# Mutational analysis of an antibody Fv against a DUF4926 domain-containing protein

The target was a DUF4926 domain-containing protein from Candidatus Omnitrophota, and the binder was an antibody Fv. Residues are numbered sequentially along each chain shown.

Target sequence: MSRNVILNIGDTIKYSGECTGIIEKIRIISTGNYIEQYEYNGNGEDIVLTLRNDHGITNLWLKDTSISKIF

Starting design, the first baseline: VH: QVHLVQSGSELKKPGASVKVSCKASGYTFTDYNMKWVRQAPGQGLEWMGWINPLSGNPAYAQGFTGRFVFSLDTSVDTAFLEISSLKTEDTGIYYCATNPYDPDDDDDFSVFALRVWGRGTLVTVSS VL: QSVLTQPPSASGTPGQSVNISCSGSSSLLGRNDVYWYQQLPGTAPKLLIYRNNKRLSGVPDRFSGSKSDTSASLAISGLRSEDEADYYCATFDYSQRAVLFGGGTKLTVL

The predicted pose of the binder on its target:
Amino acid sequence: MSRNVILNIGDTIKYSGECTGIIEKIRIISTGNYIEQYEYNGNGEDIVLTLRNDHGITNLWLKDTSISKIF
Amino acid sequence: QVHLVQSGSELKKPGASVKVSCKASGYTFTDYNMKWVRQAPGQGLEWMGWINPLSGNPAYAQGFTGRFVFSLDTSVDTAFLEISSLKTEDTGIYYCATNPYDPDDDDDFSVFALRVWGRGTLVTVSS
Amino acid sequence: QSVLTQPPSASGTPGQSVNISCSGSSSLLGRNDVYWYQQLPGTAPKLLIYRNNKRLSGVPDRFSGSKSDTSASLAISGLRSEDEADYYCATFDYSQRAVLFGGGTKLTVL
Repeated sequence: MSRNVILNIGDTIKYSGECTGIIEKIRIISTGNYIEQYEYNGNGEDIVLTLRNDHGITNLWLKDTSISKIF
Repeated sequence: QVHLVQSGSELKKPGASVKVSCKASGYTFTDYNMKWVRQAPGQGLEWMGWINPLSGNPAYAQGFTGRFVFSLDTSVDTAFLEISSLKTEDTGIYYCATNPYDPDDDDDFSVFALRVWGRGTLVTVSS
Repeated sequence: QSVLTQPPSASGTPGQSVNISCSGSSSLLGRNDVYWYQQLPGTAPKLLIYRNNKRLSGVPDRFSGSKSDTSASLAISGLRSEDEADYYCATFDYSQRAVLFGGGTKLTVL
């Protein structure tokens, strides 16, 4: 996995093993701003993703979560 | 405040190329995709796609994966649309649009909201 | 595959109310939010309604939106001559990773 994974809204990611979701929102915790892309370099402690999946909406704090993009 | 300033009208012949610019100001350019929308004369709005200014990677809507190229220059916060091998059916107004977050709004915006639009660039292709 | 269908035209007289419809499949509208844009003659579109029923700051409260699983509606009460414009619904189609616009409705205020 590349250290510099660029996350964009609309991307499908795999997280927490085999869970998948589509990035609907990216929020910077420290400022409260919403952004449309984020360069993830392994440090996501200031980032929350809002994911859309088959079960609804999941908020994912990137601090302690492995993720990868799916095409 | 947030502004998108587009380059001026273009008159071209079939087979030529055109490059439309869209200069952004008033927000962090690399935080938000730049979106492109076409409107043919007398027609509705047509989504062309977007470009991610962090990666430089475009995403093209179906039907725009050939002769249409999105690019950008982050040193001057400018996005570009280039259309090659112009056809008369490429005649229309080309808009850039974006959606920077505004903390004074009551709600977040998703990828759907095109809050800020350029004035559009008319491209006319005629023989 | 995915389509948002709007009537091509609508009309009313000043002071009346009008509804502009936007139809789509339940797999599209049942899963996604709807946005409404106004395009005054000779100008760029501008966002009026986001997330089905929320007005952007500065939009008069006579504009309102609603959505069901297969349709959305833009309602305009107290019609004014300056409301004469083209109106577009839009949504994000996650299967195509693309914005989908309706065909547009030309509103004439007589």

All structures and binding outcomes reported here were computed from modeled complexes; none was measured.

## 1. Light-chain Asn32Glu

Light-chain Asn32, in CDR-L1, made no steady contact with the target in the baseline. The mutation replaced this neutral side chain with an acidic one.

When Asn32Glu was modeled, the complex with the target was essentially unaffected, and the baseline was retained. Glu32 formed a salt bridge with target Arg52, and light-chain Arg97 gained one with target Asp11. Heavy-chain Phe109 also packed against target Tyr34, while heavy-chain Pro53 lost its contact with target Gln37. The contacts alone do not explain why these apparent gains brought no predicted benefit.

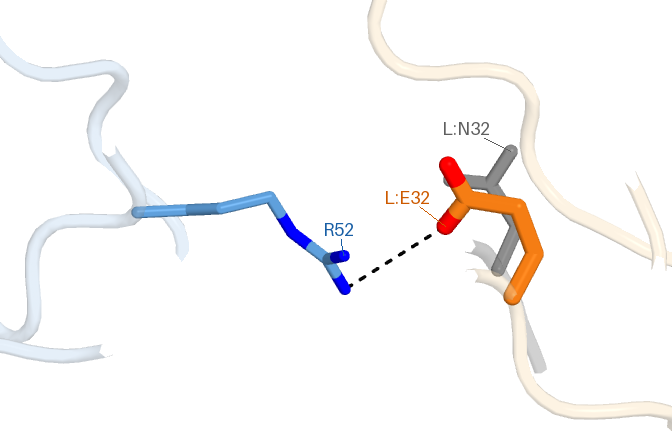
Close-up of light-chain Asn32Glu near target Arg52, with the old side chain in gray, the new one in orange and the target residue in blue. Each close-up shows one of several predicted models, with close polar atoms joined by dashes; some don't hold up in repeat predictions, and the text doesn't count them.

## 2. Heavy-chain Leu54Ala

Heavy-chain Leu54, in CDR-H2, packed against target Ile6, Gln37, Tyr38 and Glu39. The mutation shortened this side chain to a single methyl group.

Introducing Leu54Ala gave a large predicted decline in binding, so the baseline did not change. The model offered no reliable placement for the mutant, and its new contacts could not be read. The likely reason is that alanine is too small to replace the hydrophobic surface that leucine supplied.

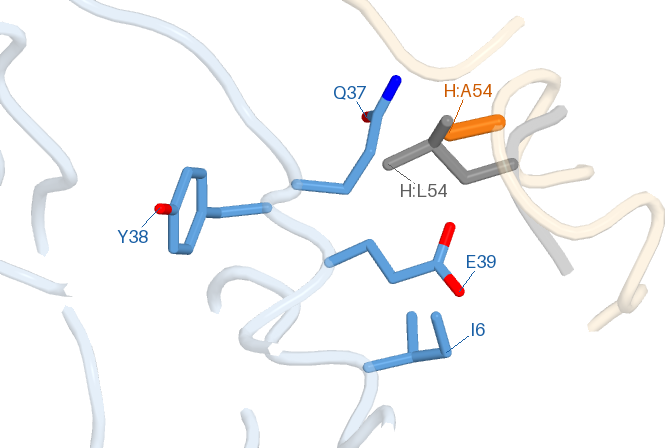
Close-up of heavy-chain Leu54Ala with target Ile6, Gln37, Tyr38 and Glu39.

## 3. Heavy-chain Leu54Gly

The same heavy-chain leucine, with the same four target neighbors, was replaced by glycine, which removed the side chain altogether.

The predicted effect on binding, judged against the baseline, was a large reduction, and Leu54 was kept. Again the complex could not be placed with confidence. The result matched that of alanine and suggests that this position needs a hydrophobic side chain of some size.

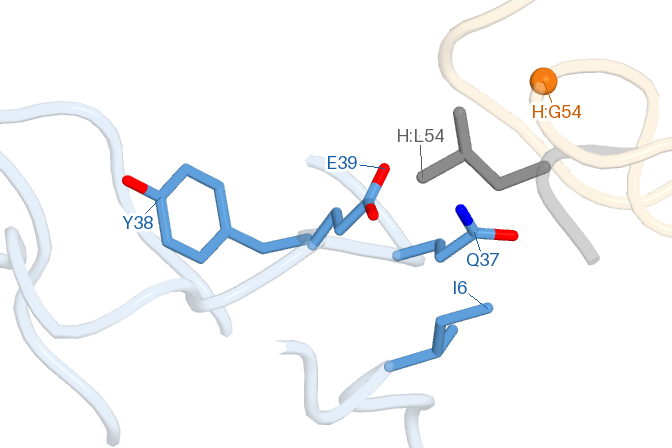
Close-up of heavy-chain Leu54Gly with target Ile6, Gln37, Tyr38 and Glu39.

## 4. Heavy-chain Asn52Leu

Heavy-chain Asn52, also in CDR-H2, packed against target Gln37. The mutation exchanged a polar side chain for a hydrophobic one of similar size.

With Asn52Leu applied, binding to the target was presumably maintained at about the same level, and the baseline stood. Leu52 packed against target Asn8 as well as Gln37, and the backbone of heavy-chain Leu54 gained a hydrogen bond to Gln37. In exchange, the backbone hydrogen bonds from heavy-chain Thr30 and Asp31 to Gln37 were lost, as was the packing of Pro53. These gains and losses may have roughly offset one another.

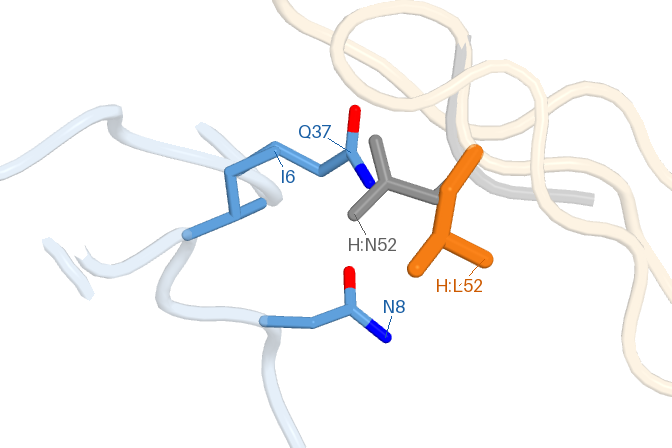
Close-up of heavy-chain Asn52Leu with target Ile6, Asn8 and Gln37.

## 5. Heavy-chain Asp31Asn/Asn52Gly/Leu54Val/Asn57Thr

Four heavy-chain mutations were combined. Asp31, in CDR-H1, packed against target Ile35 and made backbone hydrogen bonds to Glu36 and Gln37. Asn52 packed against Gln37, Leu54 covered Ile6, Gln37, Tyr38 and Glu39, and Asn57 had no steady target contact.

With these mutations, the binder was expected to bind more tightly, and all four were carried into a new baseline. Asn31 kept the packing and both backbone hydrogen bonds. Gly52 only grazed Asn8 and Gln37, Val54 retained contact with Gln37 alone, and Thr57 remained away from the target. Heavy-chain Ser55 gained hydrogen bonds to Gln37, and Phe109 packed against Tyr34. Removing the negative charge of Asp31 beside target Glu36 may have helped, but the combination does not isolate any one contribution.

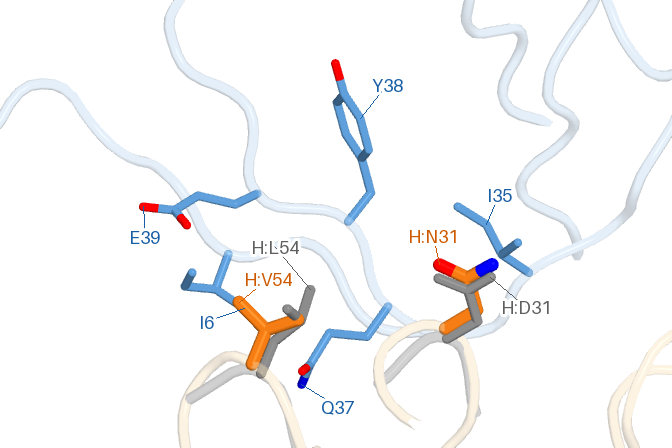
Close-up of heavy-chain Leu54Val and Asp31Asn with target Ile6, Ile35, Gln37, Tyr38 and Glu39.

## 6. Light-chain Arg31Gln

Light-chain Arg31, in CDR-L1, contacted target Arg52 through a backbone hydrogen bond. The mutation removed the positive charge from its side chain.

In the model of Arg31Gln, the stability of the complex was predicted to be about the same, and Arg31 was retained. Gln31 made the same backbone hydrogen bond to Arg52. Because the side chain was not responsible for that contact, its identity probably mattered little.

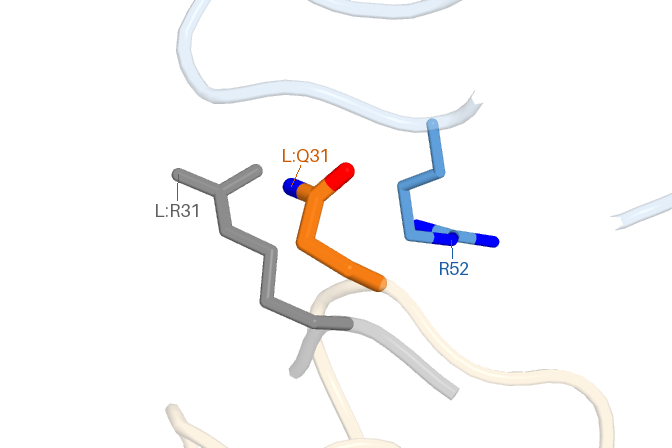
Close-up of light-chain Arg31Gln near target Arg52.

## 7. Heavy-chain Lys35Tyr

Heavy-chain Lys35, in CDR-H1, formed a salt bridge with target Glu36. The mutation substituted a neutral aromatic residue.

Introducing Lys35Tyr produced a large decline in predicted binding, and the baseline was unchanged. No dependable pose was obtained for the mutant. Tyrosine carries no positive charge to pair with Glu36, which probably accounts for at least part of the loss.

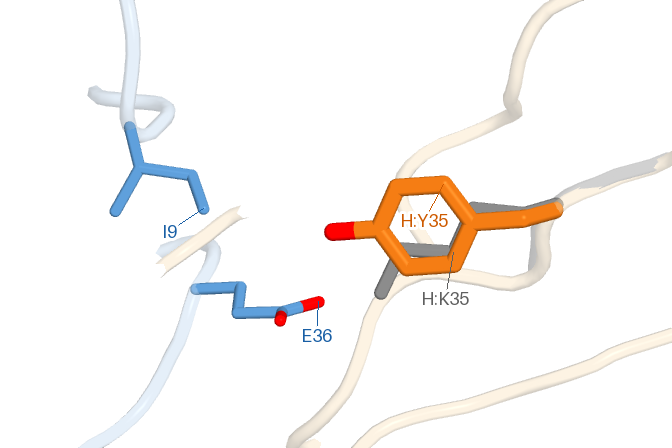
Close-up of heavy-chain Lys35Tyr, laid onto the earlier design's pose, with target Ile9 and Glu36.

## 8. Heavy-chain Tyr32His/Lys35Tyr/Tyr101His/Phe109Tyr

This mutant changed four heavy-chain residues. Tyr32 packed against target Tyr34, Ile35 and Glu36, and its side chain hydrogen-bonded to the backbone of Tyr34. Lys35 paired with Glu36, Tyr101 packed against Asn33 and Tyr34, and Phe109 packed against Tyr34.

Judged against the baseline, the combined effect on predicted binding was a large reduction, and none of the mutations was kept. The mutant could not be positioned reliably. Lys35Tyr had already been strongly unfavorable alone, so its presence may be enough to explain the result; the other three changes remain unresolved.

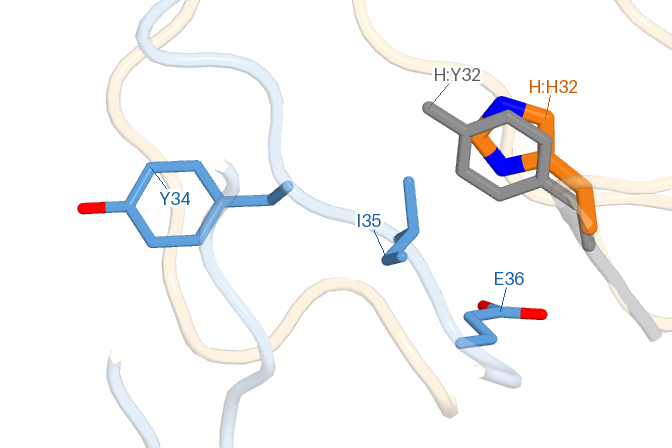
Close-up of heavy-chain Tyr32His, laid onto the earlier design's pose, with target Tyr34, Ile35 and Glu36.

## 9. Heavy-chain Asn31His/Tyr32Met/Lys35Met/Gly52Ala

Three of these mutations fell in CDR-H1 and one in CDR-H2. Asn31 packed against target Ile35 and made backbone hydrogen bonds to Glu36 and Gln37. Tyr32 contacted Tyr34, Ile35 and Glu36, Lys35 formed its salt bridge with Glu36, and Gly52 grazed Asn8 and Gln37.

With the four mutations applied, binding was presumably greatly reduced, and the baseline was retained. No trustworthy set of new contacts emerged. Methionine at position 35 cannot supply the charge that lysine offered Glu36, a likely contributor, although the separate effects cannot be assigned.

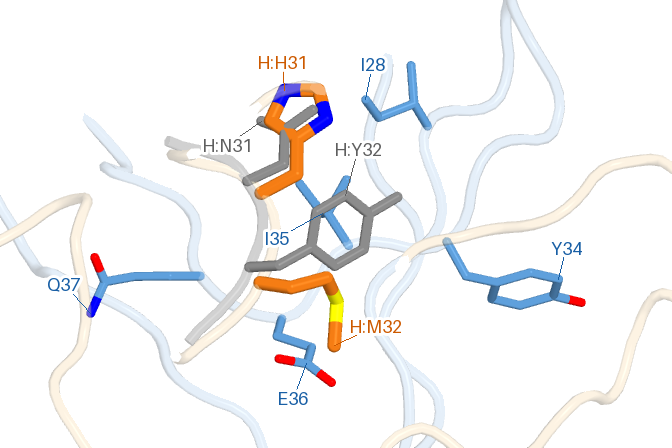
Close-up of heavy-chain Asn31His and Tyr32Met, laid onto the earlier design's pose, with target Ile28, Tyr34, Ile35, Glu36 and Gln37.

## 10. Heavy-chain Tyr101Glu

Heavy-chain Tyr101, in CDR-H3, packed against target Asn33 and Tyr34. The mutation replaced its aromatic ring with a charged, non-aromatic side chain.

With Tyr101Glu, the binder was expected to bind less tightly, and Tyr101 stayed in place. Glu101 made only slight contact with Tyr34. Elsewhere, heavy-chain Tyr32 no longer packed against Ile35, and the salt bridge between heavy-chain Asp108 and target Lys25 disappeared. Loss of the aromatic surface facing Tyr34 is the most direct likely cause.

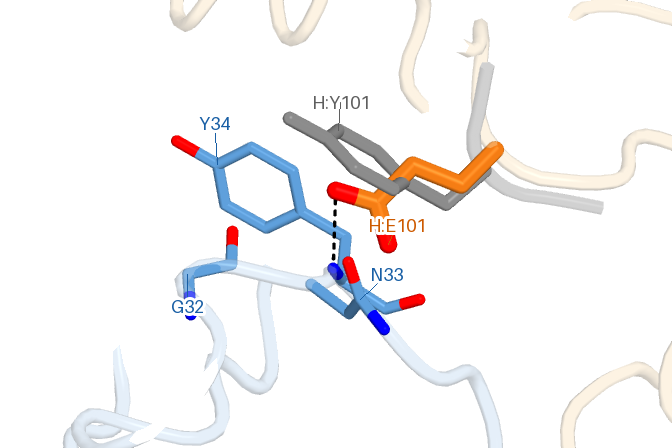
Close-up of heavy-chain Tyr101Glu with target Gly32, Asn33 and Tyr34.

## 11. Heavy-chain Ser55Phe/Asn99His/Asp107His/Phe109Leu

Heavy-chain Ser55, in CDR-H2, packed against target Ile6 and hydrogen-bonded to Gln37 through both backbone and side chain. The other three sites lay in CDR-H3: Asn99 touched Glu36 lightly, Asp107 made a backbone hydrogen bond to Tyr34, and Phe109 packed against Tyr34.

When this combination was modeled, the complex was predicted to be strongly destabilized, and the baseline remained. Its new contacts could not be established. Phenylalanine at position 55 is bulkier and cannot make serine's side-chain hydrogen bond, which may have contributed, but no single mutation can be held responsible.

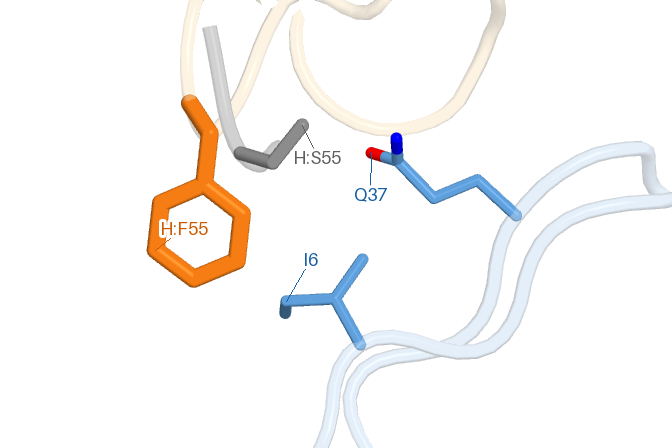
Close-up of heavy-chain Ser55Phe with target Ile6 and Gln37.

## 12. Light-chain Tyr94Glu

Light-chain Tyr94, in CDR-L3, packed against target Ile22 and Arg52 and hydrogen-bonded to Glu24. The mutation introduced a negative charge in place of the aromatic ring.

Introducing Tyr94Glu led to a decline in predicted binding, and Tyr94 was retained. Glu94 still packed against Ile22 but lost the contacts with Glu24 and Arg52. An acidic side chain near target Glu24 probably suffers from like-charge repulsion.

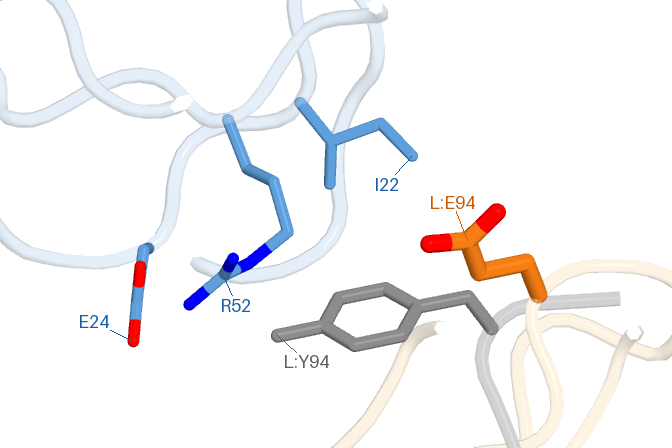
Close-up of light-chain Tyr94Glu with target Ile22, Glu24 and Arg52.

## 13. Heavy-chain Asn33Tyr/Phe109His with light-chain Asn32Asp/Arg97Asp

Heavy-chain Asn33 hydrogen-bonded to target Asn8 and, through its backbone, to Glu36, while heavy-chain Phe109 packed against Tyr34. Light-chain Asn32 lightly touched Arg52, and light-chain Arg97 made weak contact with Gly10, Asp11 and Phe71.

The effect of the combination, judged against the baseline, was a large predicted reduction in binding; no mutation was adopted. The model gave no dependable arrangement. Heavy-chain Asn33Tyr introduced a much larger side chain at a polar contact site, one possible cause among several that cannot be separated.

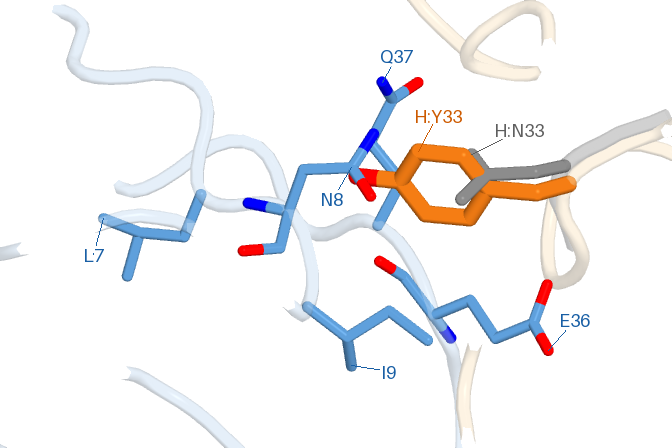
Close-up of heavy-chain Asn33Tyr, laid onto the earlier design's pose, with target Leu7, Asn8, Ile9, Glu36 and Gln37.

## 14. Light-chain Arg97Glu

Light-chain Arg97, in CDR-L3, was tested alone. It made only light contact with target Gly10, Asp11 and Phe71, and the mutation reversed its charge.

With Arg97Glu applied, binding to the target was presumably much reduced, and the baseline was kept. No new contacts could be read with confidence. The negative charge of glutamate close to target Asp11 is a plausible source of repulsion.

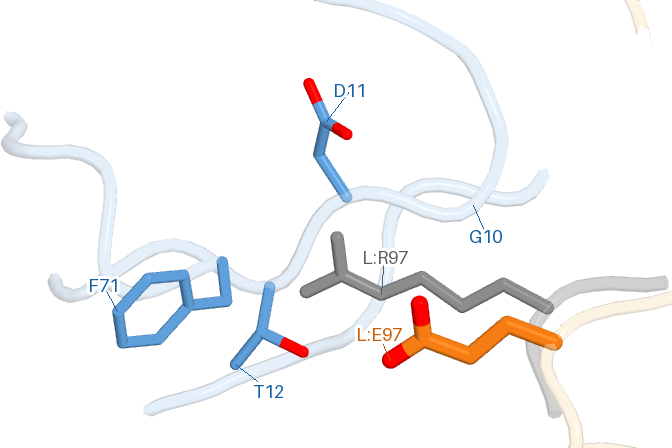
Close-up of light-chain Arg97Glu, laid onto the earlier design's pose, with target Gly10, Asp11, Thr12 and Phe71.

## 15. Heavy-chain Val54Leu

Heavy-chain Val54, introduced with the first new baseline, packed against target Gln37 and made a backbone hydrogen bond to it. The mutation restored the longer leucine while leaving the other accepted mutations in place.

With Val54Leu, the binder was expected to bind more tightly, and Leu54 entered the new baseline. Leucine kept the backbone hydrogen bond and packed against Ile6 and Tyr38 as well as Gln37. Its larger hydrophobic side chain probably accounts for the gain.

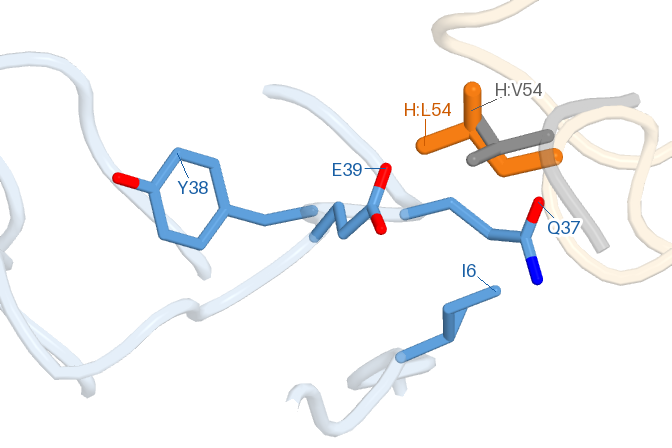
Close-up of heavy-chain Val54Leu with target Ile6, Gln37, Tyr38 and Glu39.

## 16. Heavy-chain Lys35Arg/Trp50Phe with light-chain Arg31Tyr/Arg97Asn

Heavy-chain Lys35 formed its salt bridge with target Glu36, and heavy-chain Trp50 packed against Ile9. Light-chain Arg31 made a backbone hydrogen bond to Arg52, and the side chain of light-chain Arg97 hydrogen-bonded to the backbone of Gly10.

When the four mutations were modeled together, binding was predicted to be about the same, and the baseline was not replaced. Arg35 preserved the salt bridge, and Tyr31 preserved the backbone hydrogen bond. Phe50 only brushed Asn8, while Asn97 packed against Gly10. Retention of positive charge opposite Glu36 probably helped the mutant hold its level, though individual effects could have canceled.

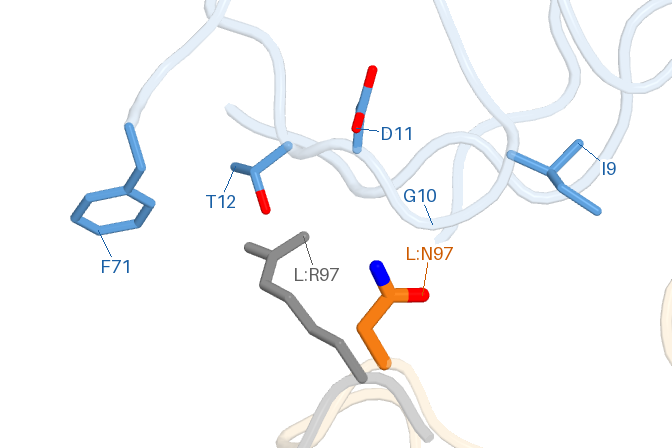
Close-up of light-chain Arg97Asn with target Ile9, Gly10, Asp11, Thr12 and Phe71.

## 17. Heavy-chain Asp107Pro

Heavy-chain Asp107, in CDR-H3, had no steady target contact in the current baseline. The mutation replaced it with proline, whose ring restricts the backbone.

Introducing Asp107Pro gave an improvement in predicted binding, and the mutation was carried into the new baseline. Pro107 also made no steady contact with the target. The contacts therefore do not explain the gain; a more favorable loop shape is possible but was not demonstrated.

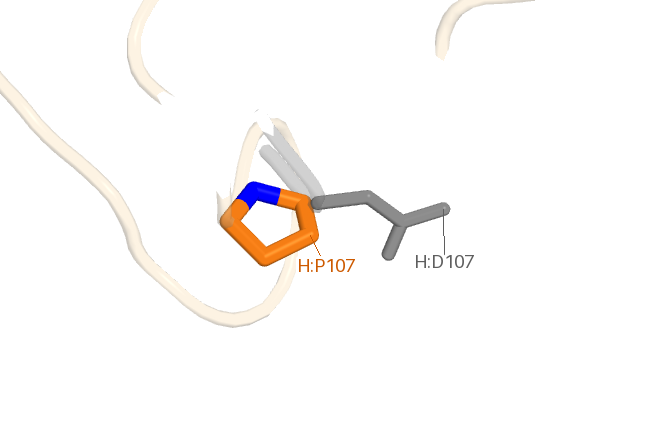
Close-up of heavy-chain Asp107Pro, with no target residue close enough to be drawn.

## 18. Light-chain Val99Thr

Light-chain Val99, in CDR-L3, did not contact the target steadily. The mutation substituted a more polar side chain of similar size.

The effect of Val99Thr on predicted binding, judged against the baseline, was a reduction, and Val99 was retained. Thr99 likewise made no steady target contact, but heavy-chain Val111 lost its packing against target Glu24 and Lys25. The effect appears to be indirect, and the contacts do not show how it was transmitted.

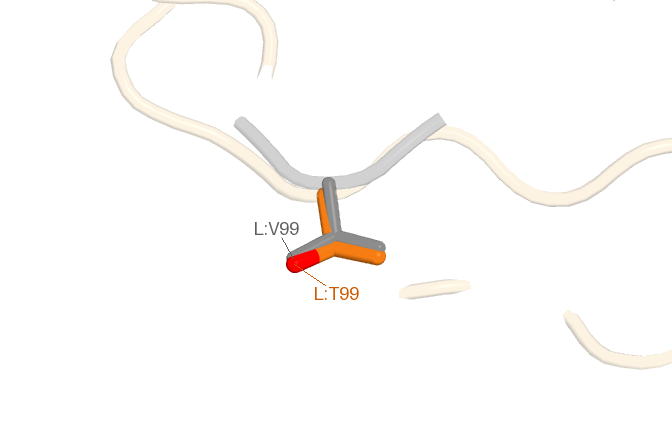
Close-up of light-chain Val99Thr, with no target residue close enough to be drawn.

## Final design

The best design was the baseline established by heavy-chain Asp107Pro. Relative to the start, it carried heavy-chain Asp31Asn, Asn52Gly, Asn57Thr and Asp107Pro, with the original Leu54 restored. Its predicted binding was far better than that of the starting design, although its modeled interface warranted only moderate confidence.

Final sequence: VH: QVHLVQSGSELKKPGASVKVSCKASGYTFTNYNMKWVRQAPGQGLEWMGWIGPLSGTPAYAQGFTGRFVFSLDTSVDTAFLEISSLKTEDTGIYYCATNPYDPDDDPDFSVFALRVWGRGTLVTVSS VL: QSVLTQPPSASGTPGQSVNISCSGSSSLLGRNDVYWYQQLPGTAPKLLIYRNNKRLSGVPDRFSGSKSDTSASLAISGLRSEDEADYYCATFDYSQRAVLFGGGTKLTVL

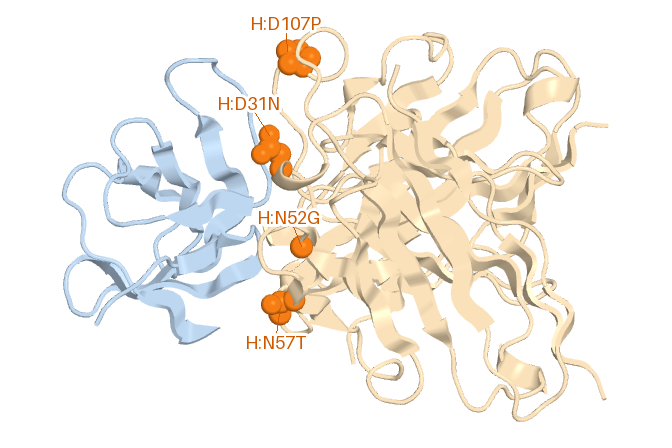
The whole final complex, with the target in pale blue, the binder in pale orange and the side chains that differ from the start as orange spheres.

## What this target wants from a binder

The predictions favored a heavy-chain-centered interface around target residues 33–38. Heavy-chain position 54 called for a sizable hydrophobic side chain: leucine outperformed valine in a direct comparison, and alanine and glycine were strongly unfavorable. Position 35 favored a positive charge opposite target Glu36. Lysine served this role, arginine was tolerated within a combination, and tyrosine alone was strongly unfavorable.

An aromatic residue was favored over glutamate at heavy-chain position 101, beside target Tyr34. Heavy-chain Tyr32 and Asn33 also made central contacts, but their replacements were tested only in combinations, so their individual requirements remain uncertain.

On the light chain, Tyr94 was favored over glutamate near target Glu24 and Arg52. Position 97 should avoid glutamate near target Asp11; asparagine was tolerated in a combination, so arginine may not be essential. Position 31 appeared permissive, consistent with its backbone contact.

Added contacts were not sufficient evidence of improvement, as light-chain Asn32Glu showed. Conversely, heavy-chain Asp107Pro and light-chain Val99Thr indicated that residues without steady target contact can still influence predicted binding.